Substitutions in a helical minibinder against a NERD domain-containing protein

The target is a NERD domain-containing protein from the PVC group, possibly a single domain of it: MPIPLKVEKQLFEFGDRWRSAFKYDGTDFYNKEAKRLGGEVKGKAESARAVDLIGLHEASGLWLLEAKDFRGHRSANKRRIQGEVALEVAVKVRDTVAALVGAARKPVTEFPAGKLMKAFERNRPVTVVLWLEDDTFRDEAKAKHQLSVLNNVLKTQLAWLNARTLVLSSAVPNRINDLVVSNLPGAGR

The starting design is a minibinder of 67 residues: SRDEVLDAIYASFIRSLRRINRQYHRELAAIEARGGSLGDLFALNLKISAKTLRALQTFERARRANQ

Backbone model:
Amino acid sequence: MPIPLKVEKQLFEFGDRWRSAFKYDGTDFYNKEAKRLGGEVKGKAESARAVDLIGLHEASGLWLLEAKDFRGHRSANKRRIQGEVALEVAVKVRDTVAALVGAARKPVTEFPAGKLMKAFERNRPVTVVLWLEDDTFRDEAKAKHQLSVLNNVLKTQLAWLNARTLVLSSAVPNRINDLVVSNLPGAGR
Amino acid sequence: SRDEVLDAIYASFIRSLRRINRQYHRELAAIEARGGSLGDLFALNLKISAKTLRALQTFERARRANQ
């Protein structure tokens, strides 16, 4: 039975080879503790960022997944699609990794913090996924090019983590280790 | 005690992360205020990520020494 997780207008179905999969930014740990790692600027508390989903795959280890859906937001996201979205994801990954290291010391019960940290410590590449939907992705070749550009930025920004990076969309065929991503009703409109 | 040492190590790690994130937000705001480029943002993220990695490594070493 796949584990179904909803993010925005998308459904992520994690198959039987996933030992764990959960919506990290919906956990009490993130919302009540990890957010406070963001610090304060000009007297205003800033929240530490978080990826949408975390998964632990039996073969490929730790996965951090972010979904972004820009459809219906014409020119407002031009700079983001050109590169800023990859920076946003890199920040979310950095803050998430730091928080997970902290979680391994605490008695966190919402998710297997110790197993996640063990998978990270095995010097295996962490896999980072940006799942991206945009109205300009009508043409597969054009979408493939833009996804590749963003992947290059993300890979560079996450080199400190030795991350394996995947920037994906429904507009370009892909195969992911026992993971199916589909649009929910109303997606794109 | 060992638990008290590990708790102190975690507290130090948390303080380091908060300090690094304050620097990130301050420098991000400065770049945005002057209309900085994507290149400026790239460079900032790489710098802050390097600092975060060092904090993680320091924490890991201290934790392992007190396991």
């Amino acid at each position: 039975m796949p584990i179904p997780l909803k993010v925005e207008k998308q459904l992520f179905e994690f198959g039987d080879r996933w030992r764990s999969a959960f919506k990290y930014d919906g956990t009490d740990f993130y919302n009540k503790e990890a957010k406070r790692l963001g610090g304060e600027v000009k007297g205003k508390a800033e929240s530490a960022r978080a990826v949408d989903l975390i998964g632990l795959h039996e073969a490929s280890g730790l996965w951090l997944l972010e979904a972004k859906d820009f459809r219906g937001h014409r020119s407002a996201n031009k700079r983001r699609i050109q590169g800023e979205v990859a920076l946003e994801v890199a920040v979310k990954v950095r803050d998430t990794v730091a928080a997970l290291v902290g979680a391994a010391r605490k008695p966190v019960t919402e998710f297997p913090a110790g197993k996640l940290m063990k998978a990270f410590e095995r010097n295996r590449p962490v896999t980072v996924v940006l799942w991206l939907e945009d109205d300009t992705f009508r043409d597969e070749a054009k979408a493939k090019h833009q996804l590749s550009v963003l992947n290059n930025v993300l890979k560079t920004q996450l080199a400190w983590l030795n991350a394996r990076t995947l920037v994906l969309s429904s507009a370009v065929p892909n195969r992911i280790n026992d993971l199916v991503v589909s649009n929910l009703p109303g997606a794109g409109r | 005690s060992r638990d008290e040492v590990l708790d102190a190590i975690y507290a130090s790690f948390i303080r380091s992360l908060r300090r690094i994130n304050r620097q990130y937000h301050r420098e991000l705001a400065a770049i945005e205020a002057r209309g900085g480029s994507l290149g400026d943002l790239f460079a900032l993220n790489l710098k802050i990520s390097a600092k975060t990695l060092r904090a993680l490594q320091t924490f890991e070493r201290a934790r392992r020494a007190n396991q």

The binder lays two helices against a largely helical site. Its first helix runs past target L37, V101 and R105, and its second past target L87, R94, Q157, W160 and E121. All structures and binding outcomes described here come from computation, and none from measurement. Each variant is made from, and compared with, the best design so far, called the working design. Substitutions always refer to the binder, and target residues are marked as such.

N21Q, in the first helix, ranks better. Asparagine touches target L37 and G38 and hydrogen-bonds to the L37 backbone. Glutamine still touches both, adds target A48 and hydrogen-bonds to target D95 instead. Its extra methylene probably brings the amide within reach of that carboxylate. N21Q enters the working design.

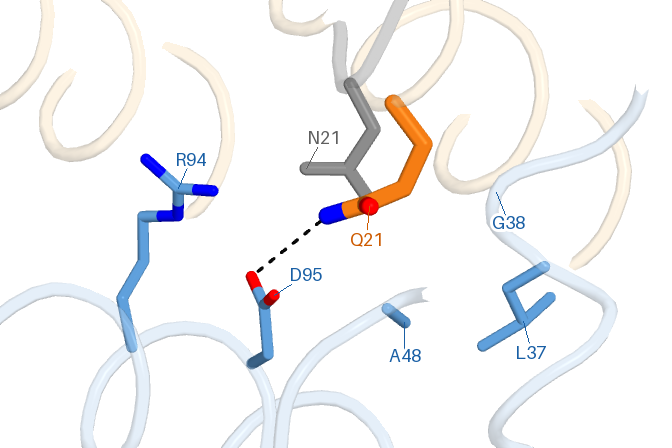
N21Q beside target L37, G38, A48 and D95, with the old side chain gray, the new one orange and target residues blue. The close-ups each come from a single predicted structure, whose polar contacts are dashed; some don't hold up in repeat predictions, and the text doesn't count them.

L46I+L56E is predicted to be severely damaging, and leaves no reliable binding pose. In the second helix, L46 lies against target Q157 and L56 against target V101. A carboxylate facing valine is a plausible cause, although the branched isoleucine may contribute.

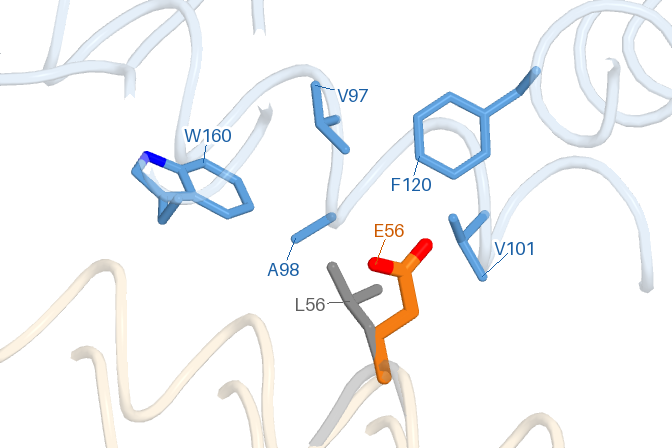
L56E near target V101, F120 and W160, with the variant laid onto the earlier design's pose.

D7Y+Q21M leaves the ranking about level. Position 7 loses its salt bridge to target R105 and makes no consistent new contact. Methionine keeps the neighbours of Q21 but touches target D95 without a hydrogen bond. Neither polar link seems indispensable, though new hydrogen bonds from binder N45 and S49 may compensate. The pair is not retained.

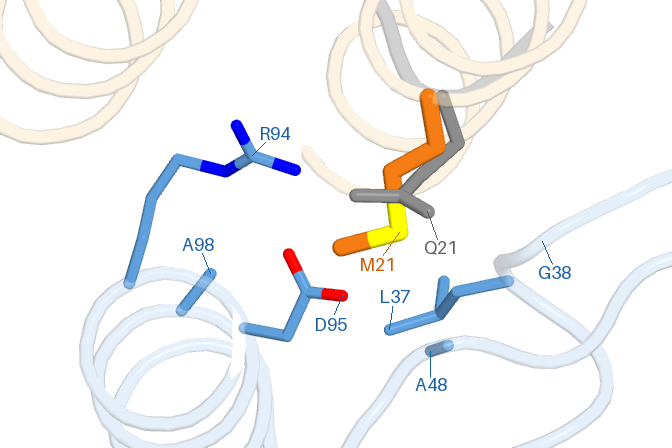
Q21M among target L37, G38, A48 and D95.

L38A+E60K ranks far worse, with no dependable pose. L38, early in the second helix, rests against target E84, and alanine would give up most of that surface. Lysine should relieve the repulsion between binder E60 and target E121, which makes L38A the likelier cause, though it is not tested alone.

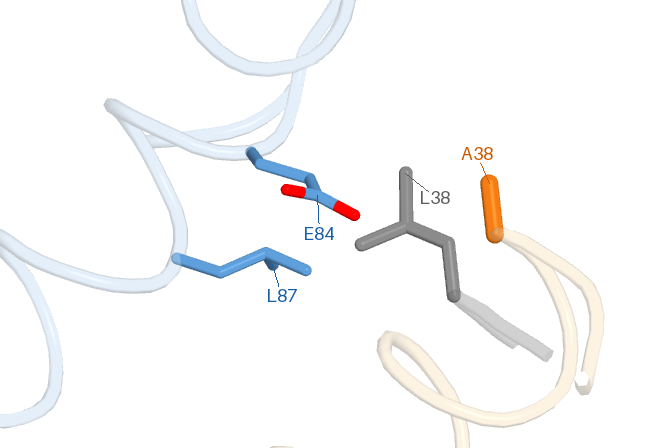
L38A beside target E84 and L87.

Y24K+F42A is predicted to be tolerated, without a gain. Lysine gives up the tyrosine's contact with target V91 and puts a positive charge near target R94. Alanine at 42 loses target V153 but still touches L87, and its backbone hydrogen-bonds to target Q157. Neither aromatic ring appears essential, and the working design stays as it is.

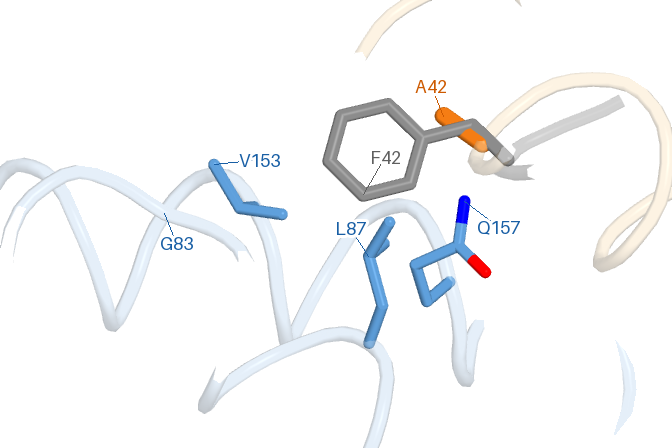
F42A with target L87, V153 and Q157.

With Y10S+L38N the ranking falls steeply and the binder has no well-defined placement. Y10 covers target G102 and R105 and hydrogen-bonds to the G102 backbone, a reach that serine lacks. Asparagine makes the contact with target E84 smaller and more polar. Either loss could be responsible.

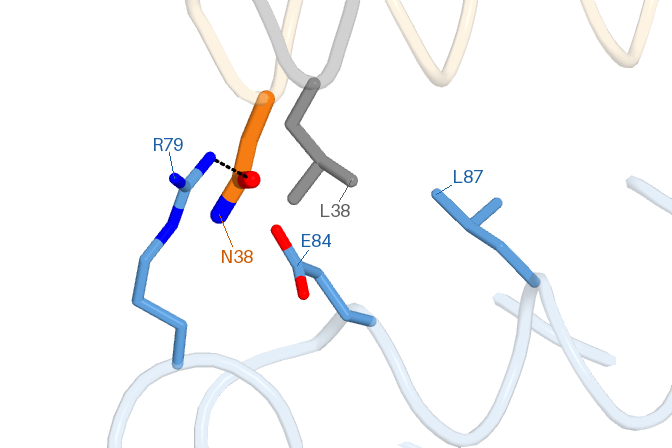
L38N near target R79, E84 and L87.

L46T+I48E ranks much worse. Threonine trades the leucine's packing against target Q157 for a hydrogen bond. Glutamate, despite its complementary charge, hardly reaches target R94, against which I48 had rested, and binder N45 loses its hydrogen bond to that arginine. Nonpolar contact with these long polar side chains may matter more than matching their polarity.

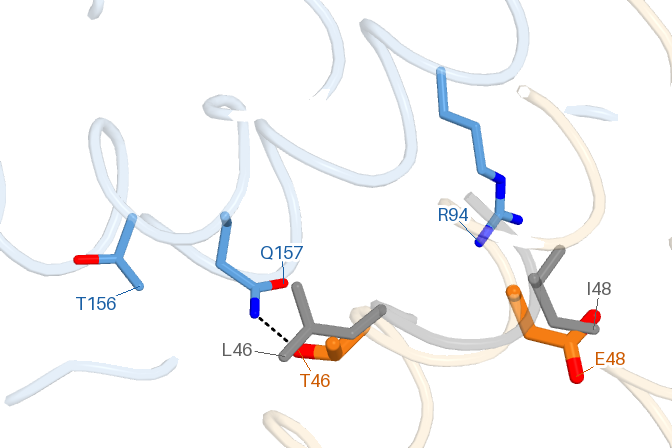
L46T and I48E with target R94, T156 and Q157.

For Y10H+L56Y the prediction is heavily damaging, and no pose can be trusted. Histidine shortens the ring that lies over target G102 and R105, while tyrosine adds bulk and a hydroxyl where leucine meets target V101. Crowding at 56 is plausible, but this pair alone cannot establish it.

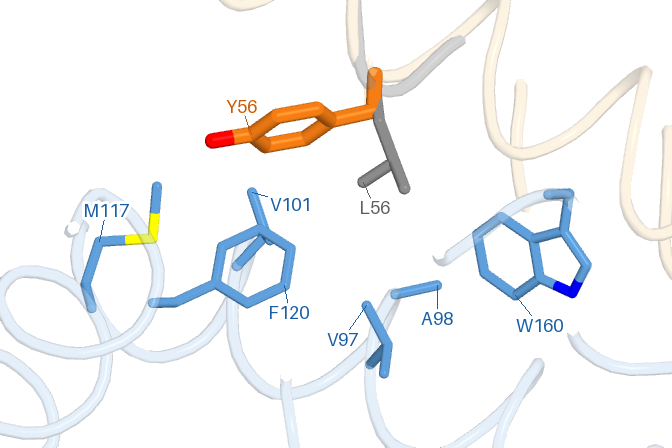
L56Y near target V101, M117, F120 and W160, with the variant laid onto the earlier design's pose.

R18M makes no appreciable difference to the ranking and is not kept. Both side chains lie against target L37, suggesting that this first-helix position contributes through its aliphatic stem rather than its charge.

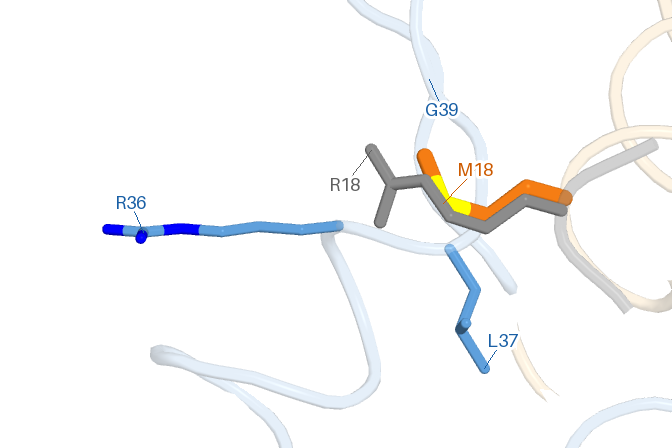
R18M beside target R36, L37 and G39.

Q21R+Y24E ranks worse. Arginine forms a salt bridge with target E46, but gives up target L37, A48 and D95 and approaches the like-charged target R49. Glutamate pairs with target R49 and R94 while losing V91. The new salt bridges apparently do not repay the lost contacts, perhaps because charged groups are costly to remove from water.

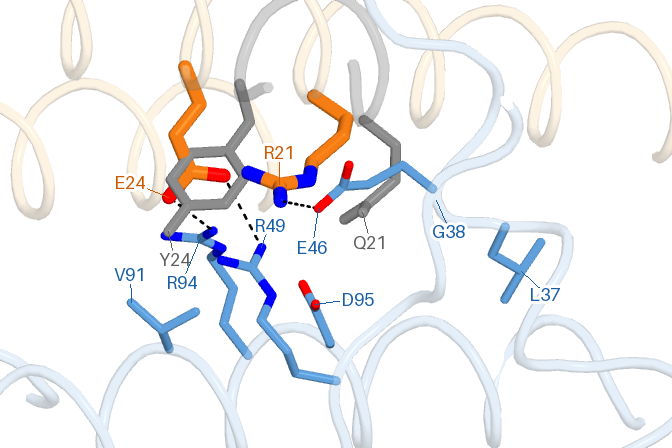
Q21R and Y24E among target E46, R49, V91, R94 and D95.

L6E+E60F is predicted to be advantageous. L6 only grazes target R105, whereas glutamate lies against it. At the far end of the second helix, phenylalanine removes the repulsion with target E121 and contacts target V101, M117, F120 and E121. Covering this mostly hydrophobic patch is an attractive explanation, but the two effects are not separated. Both substitutions join the working design.

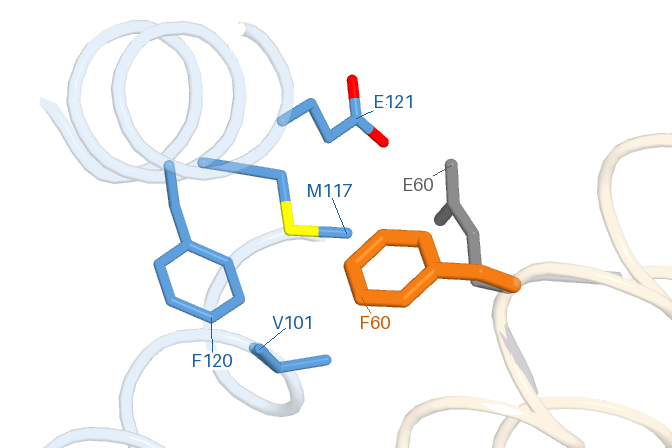
E60F against target V101, M117, F120 and E121.

R26Y+F59P ranks far below the working design. Tyrosine turns a marginal contact with target V41 into fuller contact with V41 and K42. Proline keeps target V101 but loses M117, and binder D3 and E6 lose their contacts with target R105. Proline lacks the amide hydrogen that a helix needs, so distortion of the second helix is a likely cause.

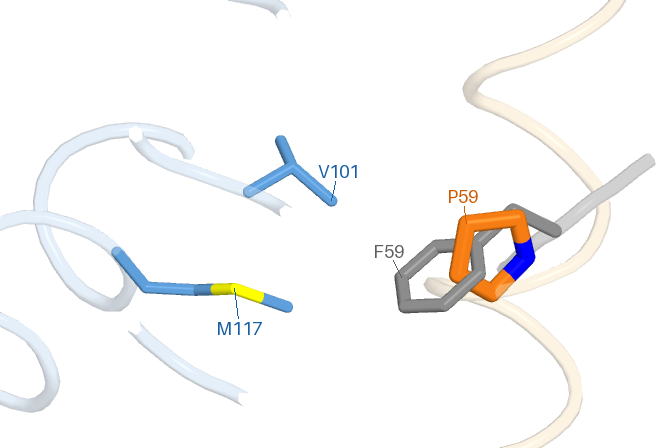
F59P beside target V101 and M117.

Y24A+L38K is predicted to be strongly damaging. Alanine loses target V91. Lysine still touches target E84 but forms no salt bridge, and binder L41 loses target L87. Since Y24 was replaced earlier without harm, and every variant lacking L38 has fared badly, suspicion falls on L38K, although no variant isolates it.

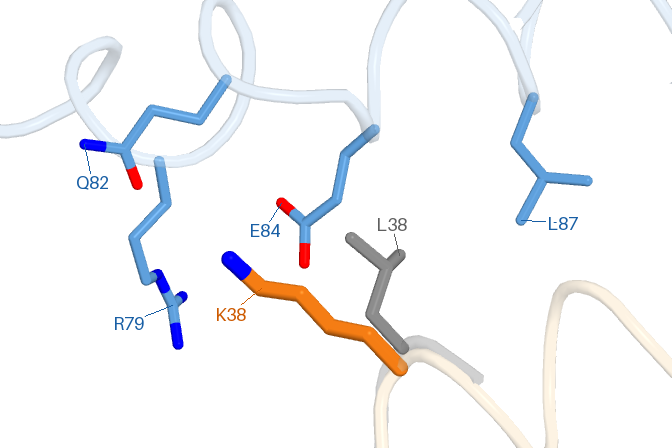
L38K among target R79, Q82, E84 and L87.

Y10F+R63H ranks about the same and is not adopted. Phenylalanine covers target G102 and R105 as tyrosine does, so the hydroxyl seems dispensable. Histidine at 63 exchanges a salt bridge with target E121 for contact with target M117, with no evident net cost.

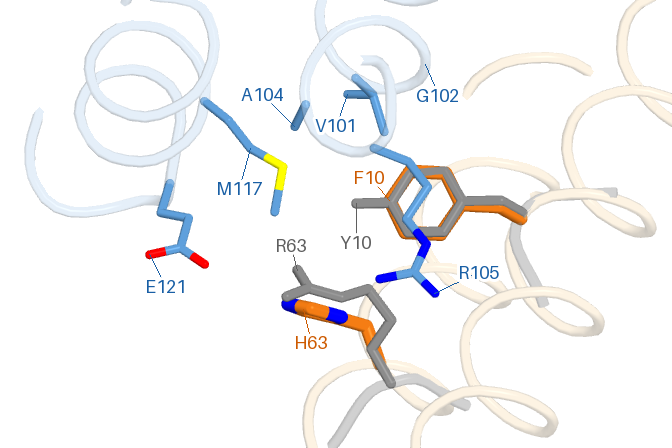
Y10F and R63H with target G102, R105, M117 and E121.

Y10H+L56I improves the ranking. Histidine keeps the contacts with target G102 and R105, hydrogen-bonds to the G102 backbone and adds target K106, while binder E6 gains a salt bridge with R105. Isoleucine retains target V101 but loses W160. The credit cannot be divided, but the result suggests that tyrosine was the problem in Y10H+L56Y, although the background has since changed. Both substitutions are carried forward.

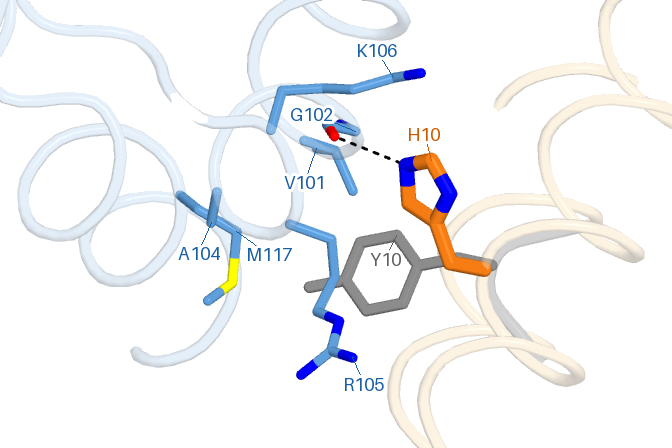
Y10H beside target G102, R105 and K106.

F13I+S49Q ranks much worse and yields no credible pose. F13 lies over target V101 and G102, and the small S49 sits against target R94 and W160, hydrogen-bonding to the tryptophan. Isoleucine may leave a gap, glutamine may not fit, or both.

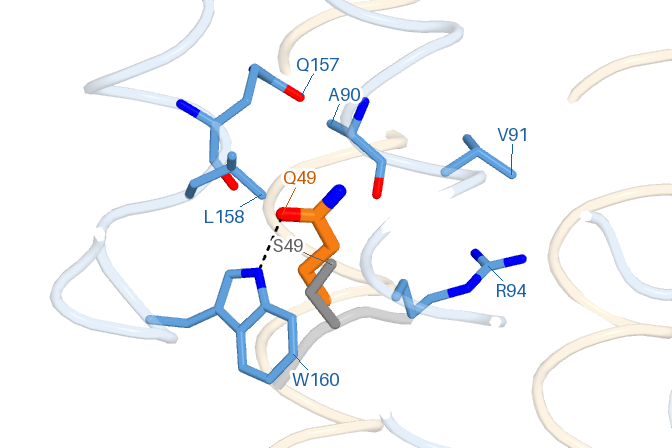
S49Q among target R94, Q157 and W160.

N45F is predicted to be very damaging. In the second helix, asparagine touches target L87 and V91 and hydrogen-bonds to target R94 and Q157. Phenylalanine touches all four and target A90 too, but can make neither hydrogen bond. Binder E6, H10 and Q21 also lose contacts, suggesting that the ring displaces the binder as well as depriving polar groups of a partner.

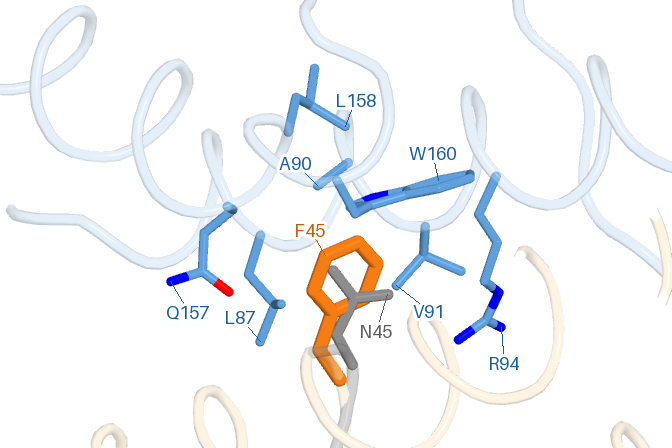
N45F among target L87, A90, V91, R94 and Q157.

F42V is predicted to be tolerated, with the ranking essentially unchanged, and is not retained. Valine keeps target L87 while giving up V153 and Q157. As with alanine, a smaller nonpolar side chain seems sufficient here.

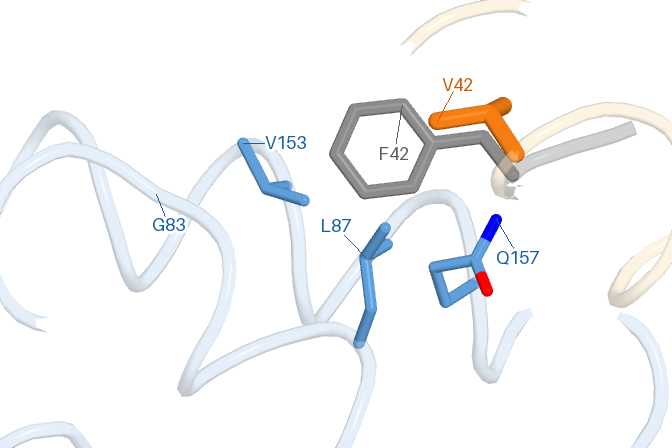
F42V with target L87, V153 and Q157.

The best design overall carries L6E+Y10H+N21Q+L56I+E60F. It ranks far better than the start, and its interface is predicted with confidence: SRDEVEDAIHASFIRSLRRIQRQYHRELAAIEARGGSLGDLFALNLKISAKTLRAIQTFFRARRANQ

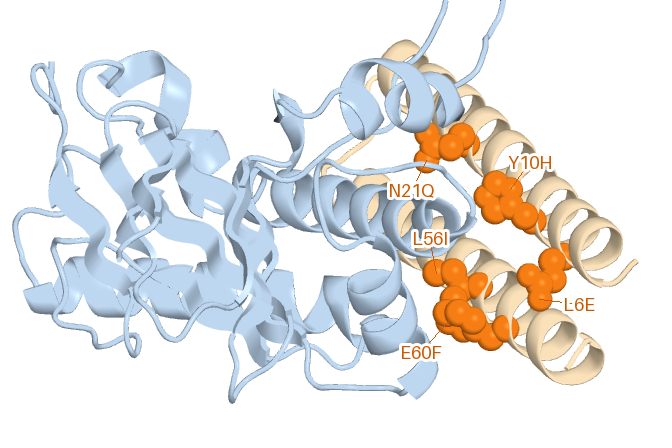
The final complex, with the target pale blue, the binder pale orange and side chains that differ from the start shown as orange spheres.

The predictions favor a binder that covers the surface around target V101 with nonpolar side chains: F13, F59, F60 and leucine or isoleucine at 56. They favor a ring at 10 over target G102 and R105, accompanied in the best design by glutamate at 6. Leucines at 38 and 46 and isoleucine at 48 appear worth keeping against target E84, Q157 and R94, as does the small S49 beside target W160. Evidence for all these positions comes from paired substitutions.

The clearest single-position preferences are for amides: glutamine at 21 reaching target D95, though methionine appears tolerated, and asparagine at 45 linking target R94 and Q157. Positions 7, 18, 42 and 63 are more permissive. The predictions disfavor a large ring at 45 and, less certainly, charge or a bulky ring at 56, proline within the second helix, and salt bridges gained at the expense of close packing.